Engineer: The surface to be covered is a patch of helices, strands and loops on a phage tail protein from Enterobacterales. The binder is a 90-residue minibinder.

Target sequence: MNIYFYSASMNQFYPTVLLDAYRANGVLPDDIKPVDDDMALEFLGVPPEGMKRVVGSNGLPTWGMAN

Starting binder: SIKWELEDVELEPGEMEVTFKAKTDDPDKIKRRIRRALRLVQGDENADFDIKVKRADDGDEITVTVRVREPKLSPENFLIILFRPPLPGD

Folding the sequences together gives this model.
């Protein structure tokens, strides 16, 4: 079981152990999908200087330029 | 985005203690988010945990120690739930 699910529409990671809580409160996006633990941990971490997490063309997180 | 750093993990039978540092201008918010996440994961009525916050003298860095009895999360997963989208009541 993956630690997180990712929503491209929200550009956010949702902890698997809390999914039921998000769903019950009506705030869980309907586009969540499981992501590799290594990917989630990388893109929740500190961005490279001058960058921020953005949604990549494949619907997965990637680093993009911060303004 | 909160920068945090894991400092220590102590495991004993039926108990987990995690210590980490975070830089924040609102330590009470961090404590509330931890409490909310623990109540949701551990079971609201039976959650048995302590949260201690110690502030650095001249900065916005805090040291947080959380002790959880009968933990339902691994230490690795514990810190991960701190980086979560808002829930009502946060």
């Amino acid at each position: 079981m993956n630690i997180y699910f990712y929503s491209a529409s929200m550009n956010q990671f949702y902890p698997t152990v809390l999914l039921d809580a998000y769903r019950a409160n009506g705030v869980l996006p309907d586009d969540i999908k499981p992501v590799d633990d290594d990917m989630a941990l990388e893109f929740l971490g500190v961005p490279p200087e001058g960058m921020k997490r953005v949604v990549g063309s494949n619907g997965l997180p990637t680093w993009g330029m911060a303004n | 985005s909160i920068k945090w750093e894991l400092e220590d993990v102590e495991l004993e039978p039926g108990e987990m203690e995690v210590t980490f540092k975070a830089k924040t201008d609102d330590p009470d918010k961090i404590k509330r988010r931890i409490r909310r996440a623990l109540r949701l994961v551990q079971g609201d009525e039976n959650a048995d945990f302590d949260i201690k916050v110690k502030r650095a003298d001249d900065g916005d860095e805090i040291t947080v120690t959380v002790r959880v009895r009968e933990p339902k999360l691994s230490p690795e997963n514990f810190l991960i739930i701190l980086f979560r989208p808002p829930l009502p009541g946060d």

Analyst: All structures and outcomes here are computed, not measured, and come from comparing predicted interfaces. Each variant builds on the best design so far, the incumbent, and is judged against it. The starting binder has no reliable pose, so its contacts are unknown.

Engineer: With the loop edits p.Ala56Ser, p.Pro85Asn and p.Leu87Ile, would the binder hold the target more firmly?

Analyst: No, less firmly, by prediction. The pose remains uncertain, so contacts offer no explanation. The start stays the incumbent.

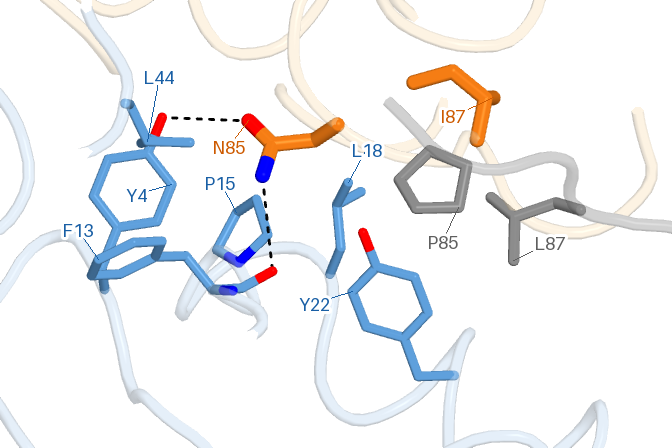
Edits p.Pro85Asn and p.Leu87Ile near target Phe13 and Tyr22, with the old binder laid onto the new pose, old side chains gray, new ones orange and target residues blue. The close-ups each come from a single predicted structure, whose polar contacts are dashed; some don't hold up in repeat predictions, and the text doesn't count them.

Engineer: Do p.Leu40Val in the first helix and p.Asn77Glu and p.Phe83Asp in the second do anything to binding?

Analyst: Yes, they greatly strengthen predicted binding, and all three carry forward. A definite pose appears, with binder Val40 against target Leu18 and Ala21, while binder Glu77 and Asp83 make no consistent contact. The shorter valine may fit that nonpolar target helix better, but no single edit can take the credit.

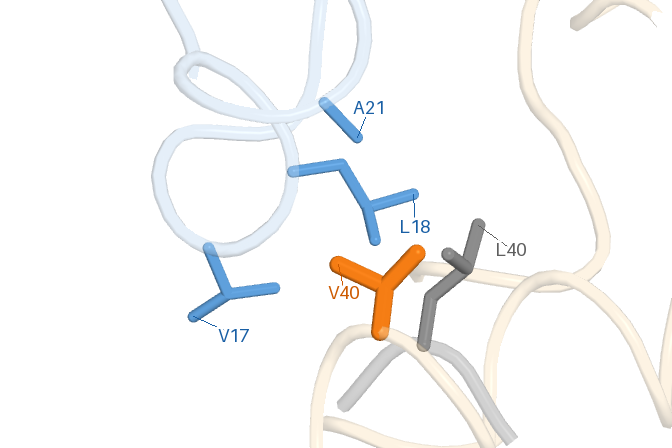
Edit p.Leu40Val beside target Val17, Leu18 and Ala21.

Engineer: Binder Arg84, in the loop after the second helix, rests on target Pro15. True or false: p.Arg84Gly would boost affinity.

Analyst: False; predicted affinity goes down, so arginine stays. Glycine only grazes target Phe13, Pro15 and Tyr22. Binder Asp83 gains target Leu44, while binder Pro85 loses target Phe13. In this incumbent, the lost packing may outweigh the gain.

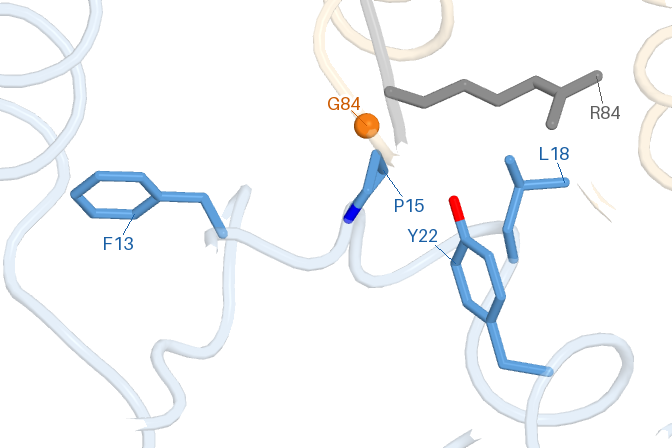
Edit p.Arg84Gly among target Phe13, Pro15 and Tyr22.

Engineer: Binder Ile80, in the second helix, lies against target Ile3 and Tyr4. Would p.Ile80Ala give a firmer hold?

Analyst: Yes, a far firmer predicted hold, and this becomes the incumbent. Alanine sits against target Tyr4 and Pro15. Binder Glu77 now reaches target Val17 and binder Arg84 reaches target Leu18, though binder Pro88 leaves target Val27. Trimming a branched side chain to a methyl group probably lets the helix settle closer.

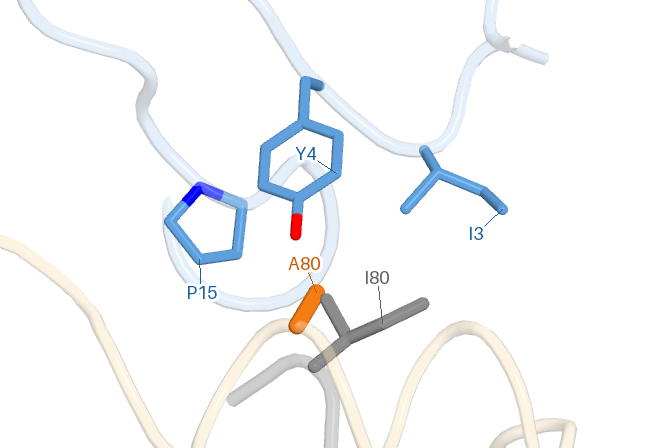
Edit p.Ile80Ala beside target Ile3, Tyr4 and Pro15.

Engineer: With that alanine against target Tyr4 and Pro15, does p.Ala80Lys affect binding at all?

Analyst: Yes, it sharply weakens modelled binding, and no reliable pose remains. A long, charged side chain probably fits poorly in a tight, largely nonpolar space.

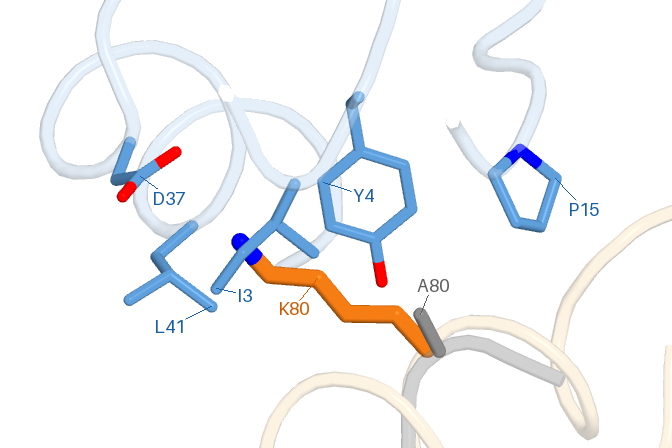
Edit p.Ala80Lys, laid onto the earlier pose, near target Ile3, Tyr4 and Pro15.

Engineer: Besides Ala80 on target Tyr4 and Pro15, the binder has Arg84 on target Pro15 and Leu18, and loop residue Pro88 on target Asn25. True or false: p.Ala80Val, p.Arg84Trp and p.Pro88Tyr together would raise affinity.

Analyst: False; computed affinity falls steeply, and the pose becomes uncertain. All three add bulk, so crowding is plausible, but their effects cannot be separated.

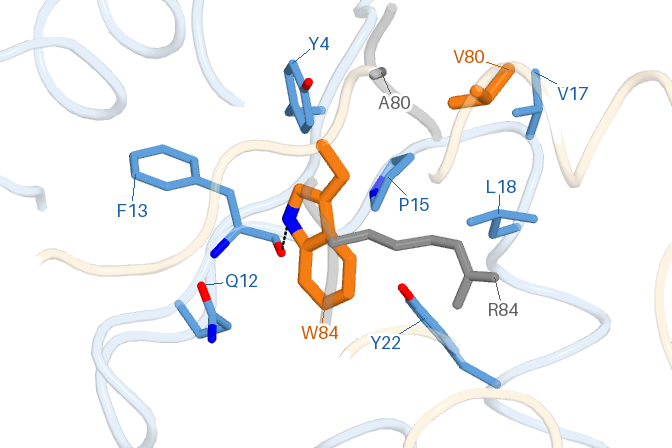
Edits p.Arg84Trp and p.Ala80Val near target Tyr4, Pro15 and Leu18.

Engineer: Binder Ala37, in the first helix, touches target Leu18, and binder Glu77 touches target Val17. In the binder's loop, Pro85 nestles against target Gln12, Phe13, Tyr14 and Tyr22, with a backbone hydrogen bond to the last. Would p.Ala37Trp, p.Glu77Ile and p.Pro85His tighten the hold?

Analyst: No, the expected hold is far weaker, with no settled pose. Tryptophan may crowd the helix contact, or histidine may disturb the proline's aromatic niche. This variant cannot say which edit matters.

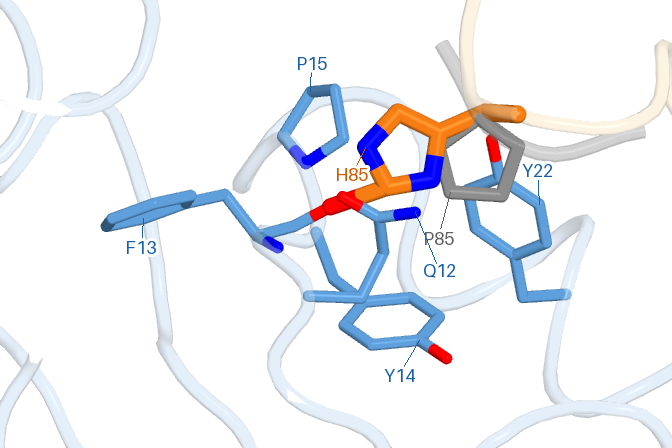
Edit p.Pro85His among target Gln12, Phe13, Tyr14 and Tyr22.

Engineer: Binder Arg36, in the first helix, just brushes target Asn25, where binder Pro88 rests, and binder Pro85 fills that niche. Do p.Arg36Asn, p.Pro85Leu and p.Pro88Leu change binding?

Analyst: Yes, predicted binding is much weaker, and the binder cannot be placed reliably. Proline's ring restricts the backbone, so replacing both may leave the loop too flexible, though neither is changed alone here.

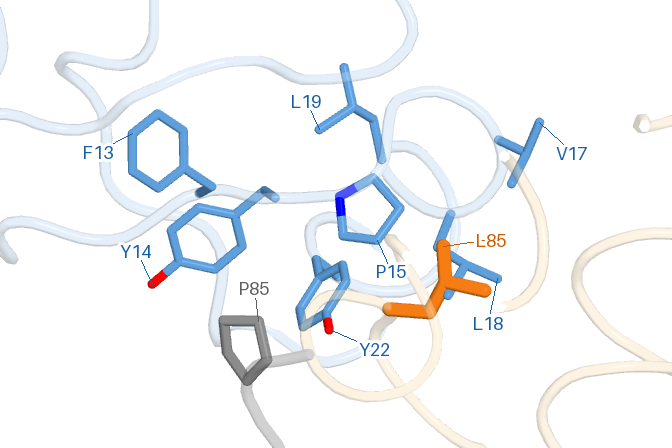
Edit p.Pro85Leu, laid onto the earlier pose, near target Phe13, Tyr14 and Tyr22.

Engineer: True or false: p.Pro85Trp alone, in the niche by target Tyr14 and Tyr22, would boost affinity.

Analyst: False; modelled affinity drops a long way, leaving no dependable pose. This time the loss belongs to binder position 85. Aromatic neighbours do not guarantee room for another large ring, and proline's compact shape and backbone geometry probably both matter.

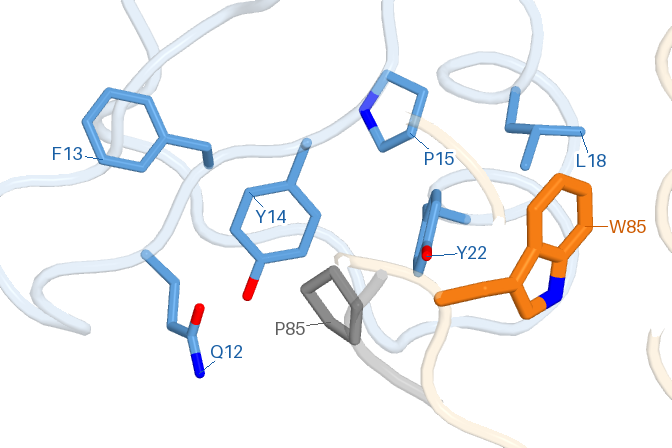
Edit p.Pro85Trp, laid onto the earlier pose, near target Gln12, Tyr14 and Tyr22.

Engineer: Back at binder Ala80, against target Tyr4 and Pro15, would p.Ala80Met hold on more firmly?

Analyst: No, far less firmly in the prediction. Methionine touches target Ile3, Tyr4 and Leu41 and makes a backbone hydrogen bond to that tyrosine, but misses target Pro15. Those new contacts do not explain the loss. Like isoleucine and lysine, it may be too large for the helix to seat well.

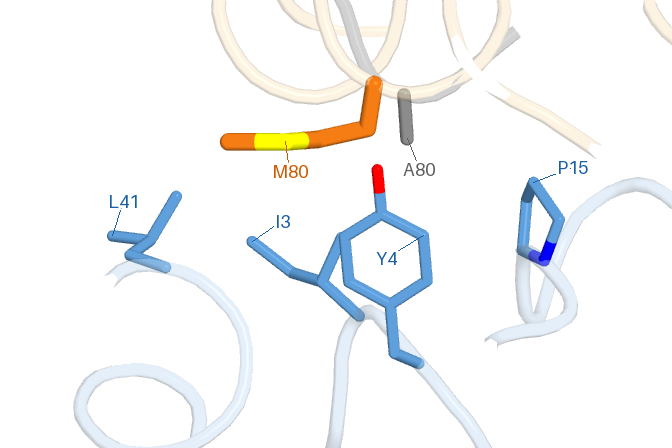
Edit p.Ala80Met beside target Ile3, Tyr4, Pro15 and Leu41.

Engineer: Binder Arg84 lies on target Pro15 and Leu18. Does p.Arg84Met make any difference?

Analyst: Yes, it greatly weakens computed binding. Yet methionine keeps both contacts, binder Asp83 gains target Leu44 and a hydrogen bond to target Tyr4, and binder Pro88 regains target Val27. Binder Pro85 loses target Phe13, but the contacts do not account for so large a drop.

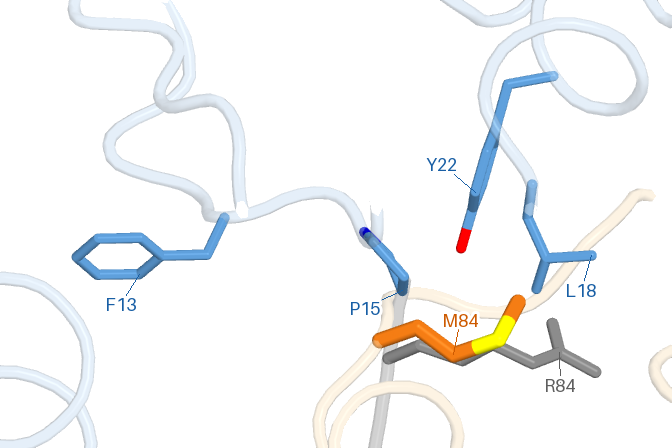
Edit p.Arg84Met near target Phe13, Pro15 and Leu18.

Engineer: Binder Leu87, further along the loop, leans on target Ala21 and Tyr22. True or false: p.Leu87Trp would increase affinity.

Analyst: False; predicted affinity is far lower. The binder adopts a different pose, in which tryptophan merely skims target Tyr4. Its broad rings probably cannot fit where leucine sits against the target helix.

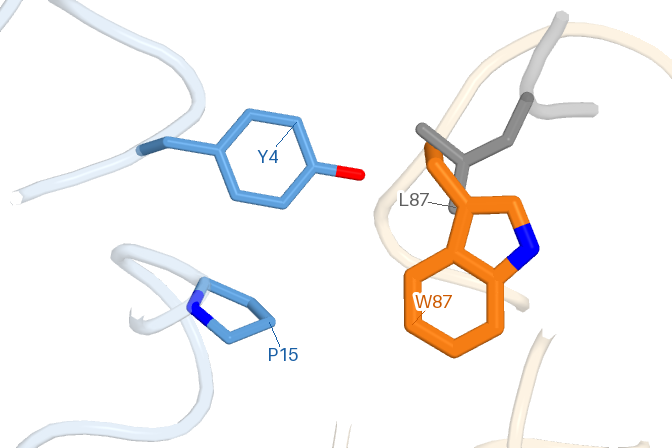
Edit p.Leu87Trp near target Tyr4 and Pro15, with the old binder laid onto the new pose.

Engineer: In the binder's second helix, Glu76 touches target Ile3 and Ile81 touches target Leu18, while binder Arg84 covers target Pro15 and Leu18. Would p.Glu76Gly, p.Ile81Leu and p.Arg84Leu give a firmer grip?

Analyst: No, the modelled grip is much weaker, and the pose is unresolved. Glycine may destabilize the helix, and either leucine may pack differently, but the cause is not isolated.

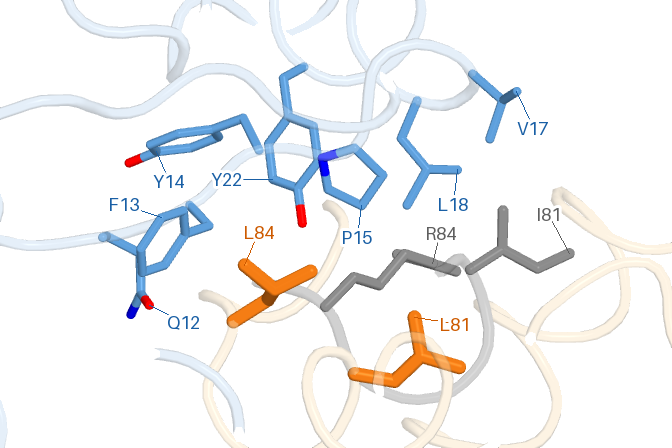
Edits p.Arg84Leu and p.Ile81Leu near target Pro15, Val17 and Leu18.

Engineer: Now that the incumbent carries Ala80, and its Arg84 touches target Pro15 and Leu18, does p.Arg84Gly do anything to binding?

Analyst: Yes, it strengthens predicted binding, making this the incumbent. Glycine lightly touches target Gln12, Phe13, Pro15 and Tyr22. Binder Ile81 gains target Val17, and binder Asp83 lies against target Tyr4 and hydrogen-bonds to it. Binder Ala80 loses target Pro15, and binder Pro85 loses target Phe13.

The same edit is unfavorable when the binder has Ile80, the only difference between the two backgrounds. Perhaps glycine's small size and backbone freedom help only once the helix can sit close. The hydrogen bond alone is no explanation, since the p.Arg84Met variant has it too.

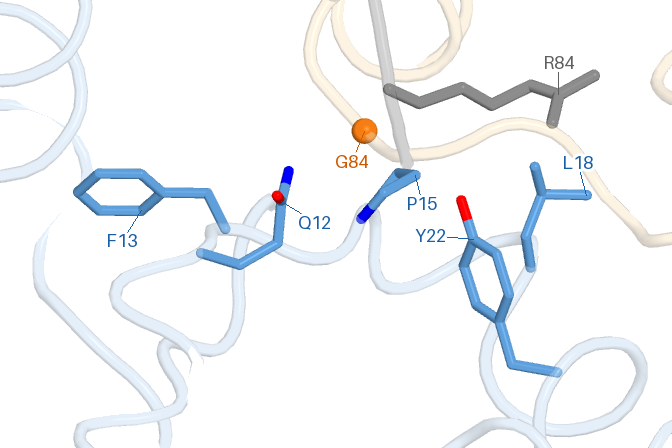
Edit p.Arg84Gly among target Gln12, Phe13, Pro15, Leu18 and Tyr22.

Engineer: Binder Lys3, in a loop, has no regular target partner. Binder Ile81 meets target Val17 and Leu18, and binder Asp83 meets target Tyr4 and Leu44. True or false: p.Lys3Arg, p.Ile81Ala and p.Asp83Lys would boost affinity.

Analyst: False; expected affinity goes down. Binder Arg3 still has no steady partner, binder Ala81 keeps only target Leu18, and binder Lys83 grazes target Tyr4 without the hydrogen bond. Binder Ala37 also loses target Leu18. Thinner nonpolar packing and the missing bond could each contribute.

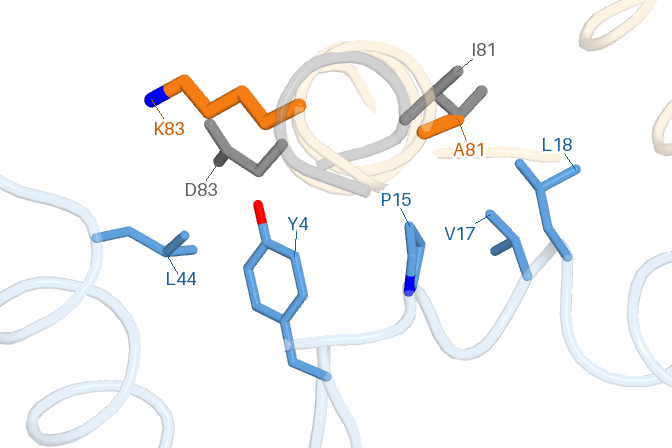
Edits p.Ile81Ala and p.Asp83Lys near target Tyr4, Val17, Leu18 and Leu44.

Engineer: Would p.Ile81Asn alone, replacing the isoleucine on target Val17 and Leu18, make the hold firmer?

Analyst: No, the predicted hold is far weaker, with no trustworthy pose. A polar amide likely gives up water there without finding hydrogen-bond partners among those hydrocarbon side chains.

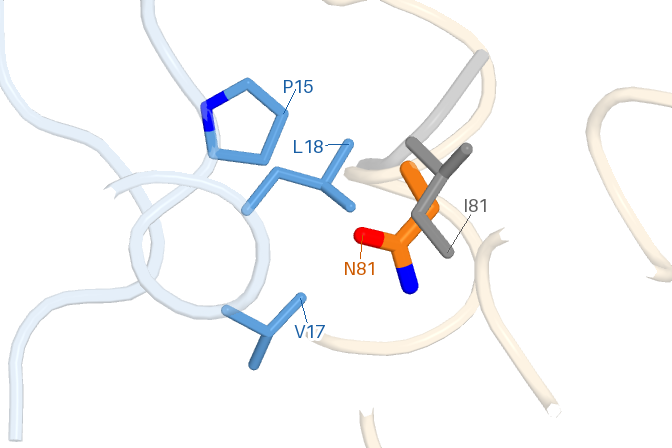
Edit p.Ile81Asn beside target Pro15, Val17 and Leu18.

Engineer: Binder Val40 sits against target Leu18 and Ala21. Does p.Val40Tyr alter binding at all?

Analyst: Not really, it is about neutral in the prediction, so valine stays. Tyrosine keeps target Ala21, loses target Leu18 and hydrogen-bonds to target Asn25, as binder Arg36 now does too. The polar gains may offset the lost packing.

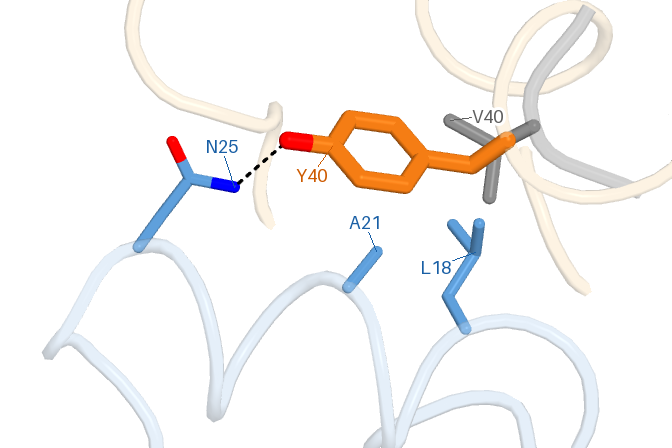
Edit p.Val40Tyr beside target Leu18, Ala21 and Asn25.

Engineer: Which design comes out best overall?

Analyst: The one carrying p.Leu40Val, p.Asn77Glu, p.Ile80Ala, p.Phe83Asp and p.Arg84Gly. Its predicted binding is far better than the start's, and its interface is modelled with confidence.

Final binder: SIKWELEDVELEPGEMEVTFKAKTDDPDKIKRRIRRALRVVQGDENADFDIKVKRADDGDEITVTVRVREPKLSPEEFLAILDGPPLPGD

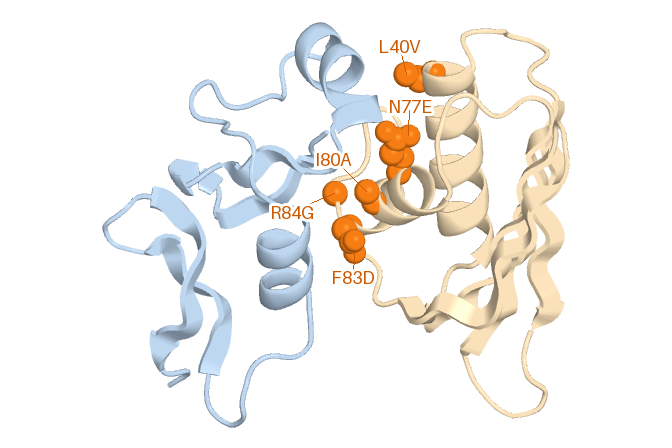
The whole final complex, with the target pale blue, the binder pale orange and side chains that differ from the start as orange spheres.

Engineer: What does this target want from a binder?

Analyst: The predictions favor mostly nonpolar cover for target Val17, Leu18 and Ala21, supplied by binder Ala37, Val40, Val41 and Ile81, with binder Glu77 alongside. Binder position 40 also tolerates tyrosine, whereas position 81 appears to need a hydrophobic side chain.

Against target Tyr4, they favor a small alanine at binder position 80, with binder Asp83 adding a hydrogen bond and touching target Leu44, although the aspartate's own contribution is never isolated. Glycine is favored at binder position 84 alongside Ala80, but not alongside Ile80.

In the loop, they favor keeping binder Pro85 against target Gln12, Tyr14 and Tyr22, with its backbone hydrogen bond, and binder Leu87 against target Ala21 and Tyr22. Binder Pro88 extends the cover to target Asn25 and Val27. The binder choices they disfavor are bulk at 80, a polar amide at 81, methionine at 84, and tryptophan at 85 or 87.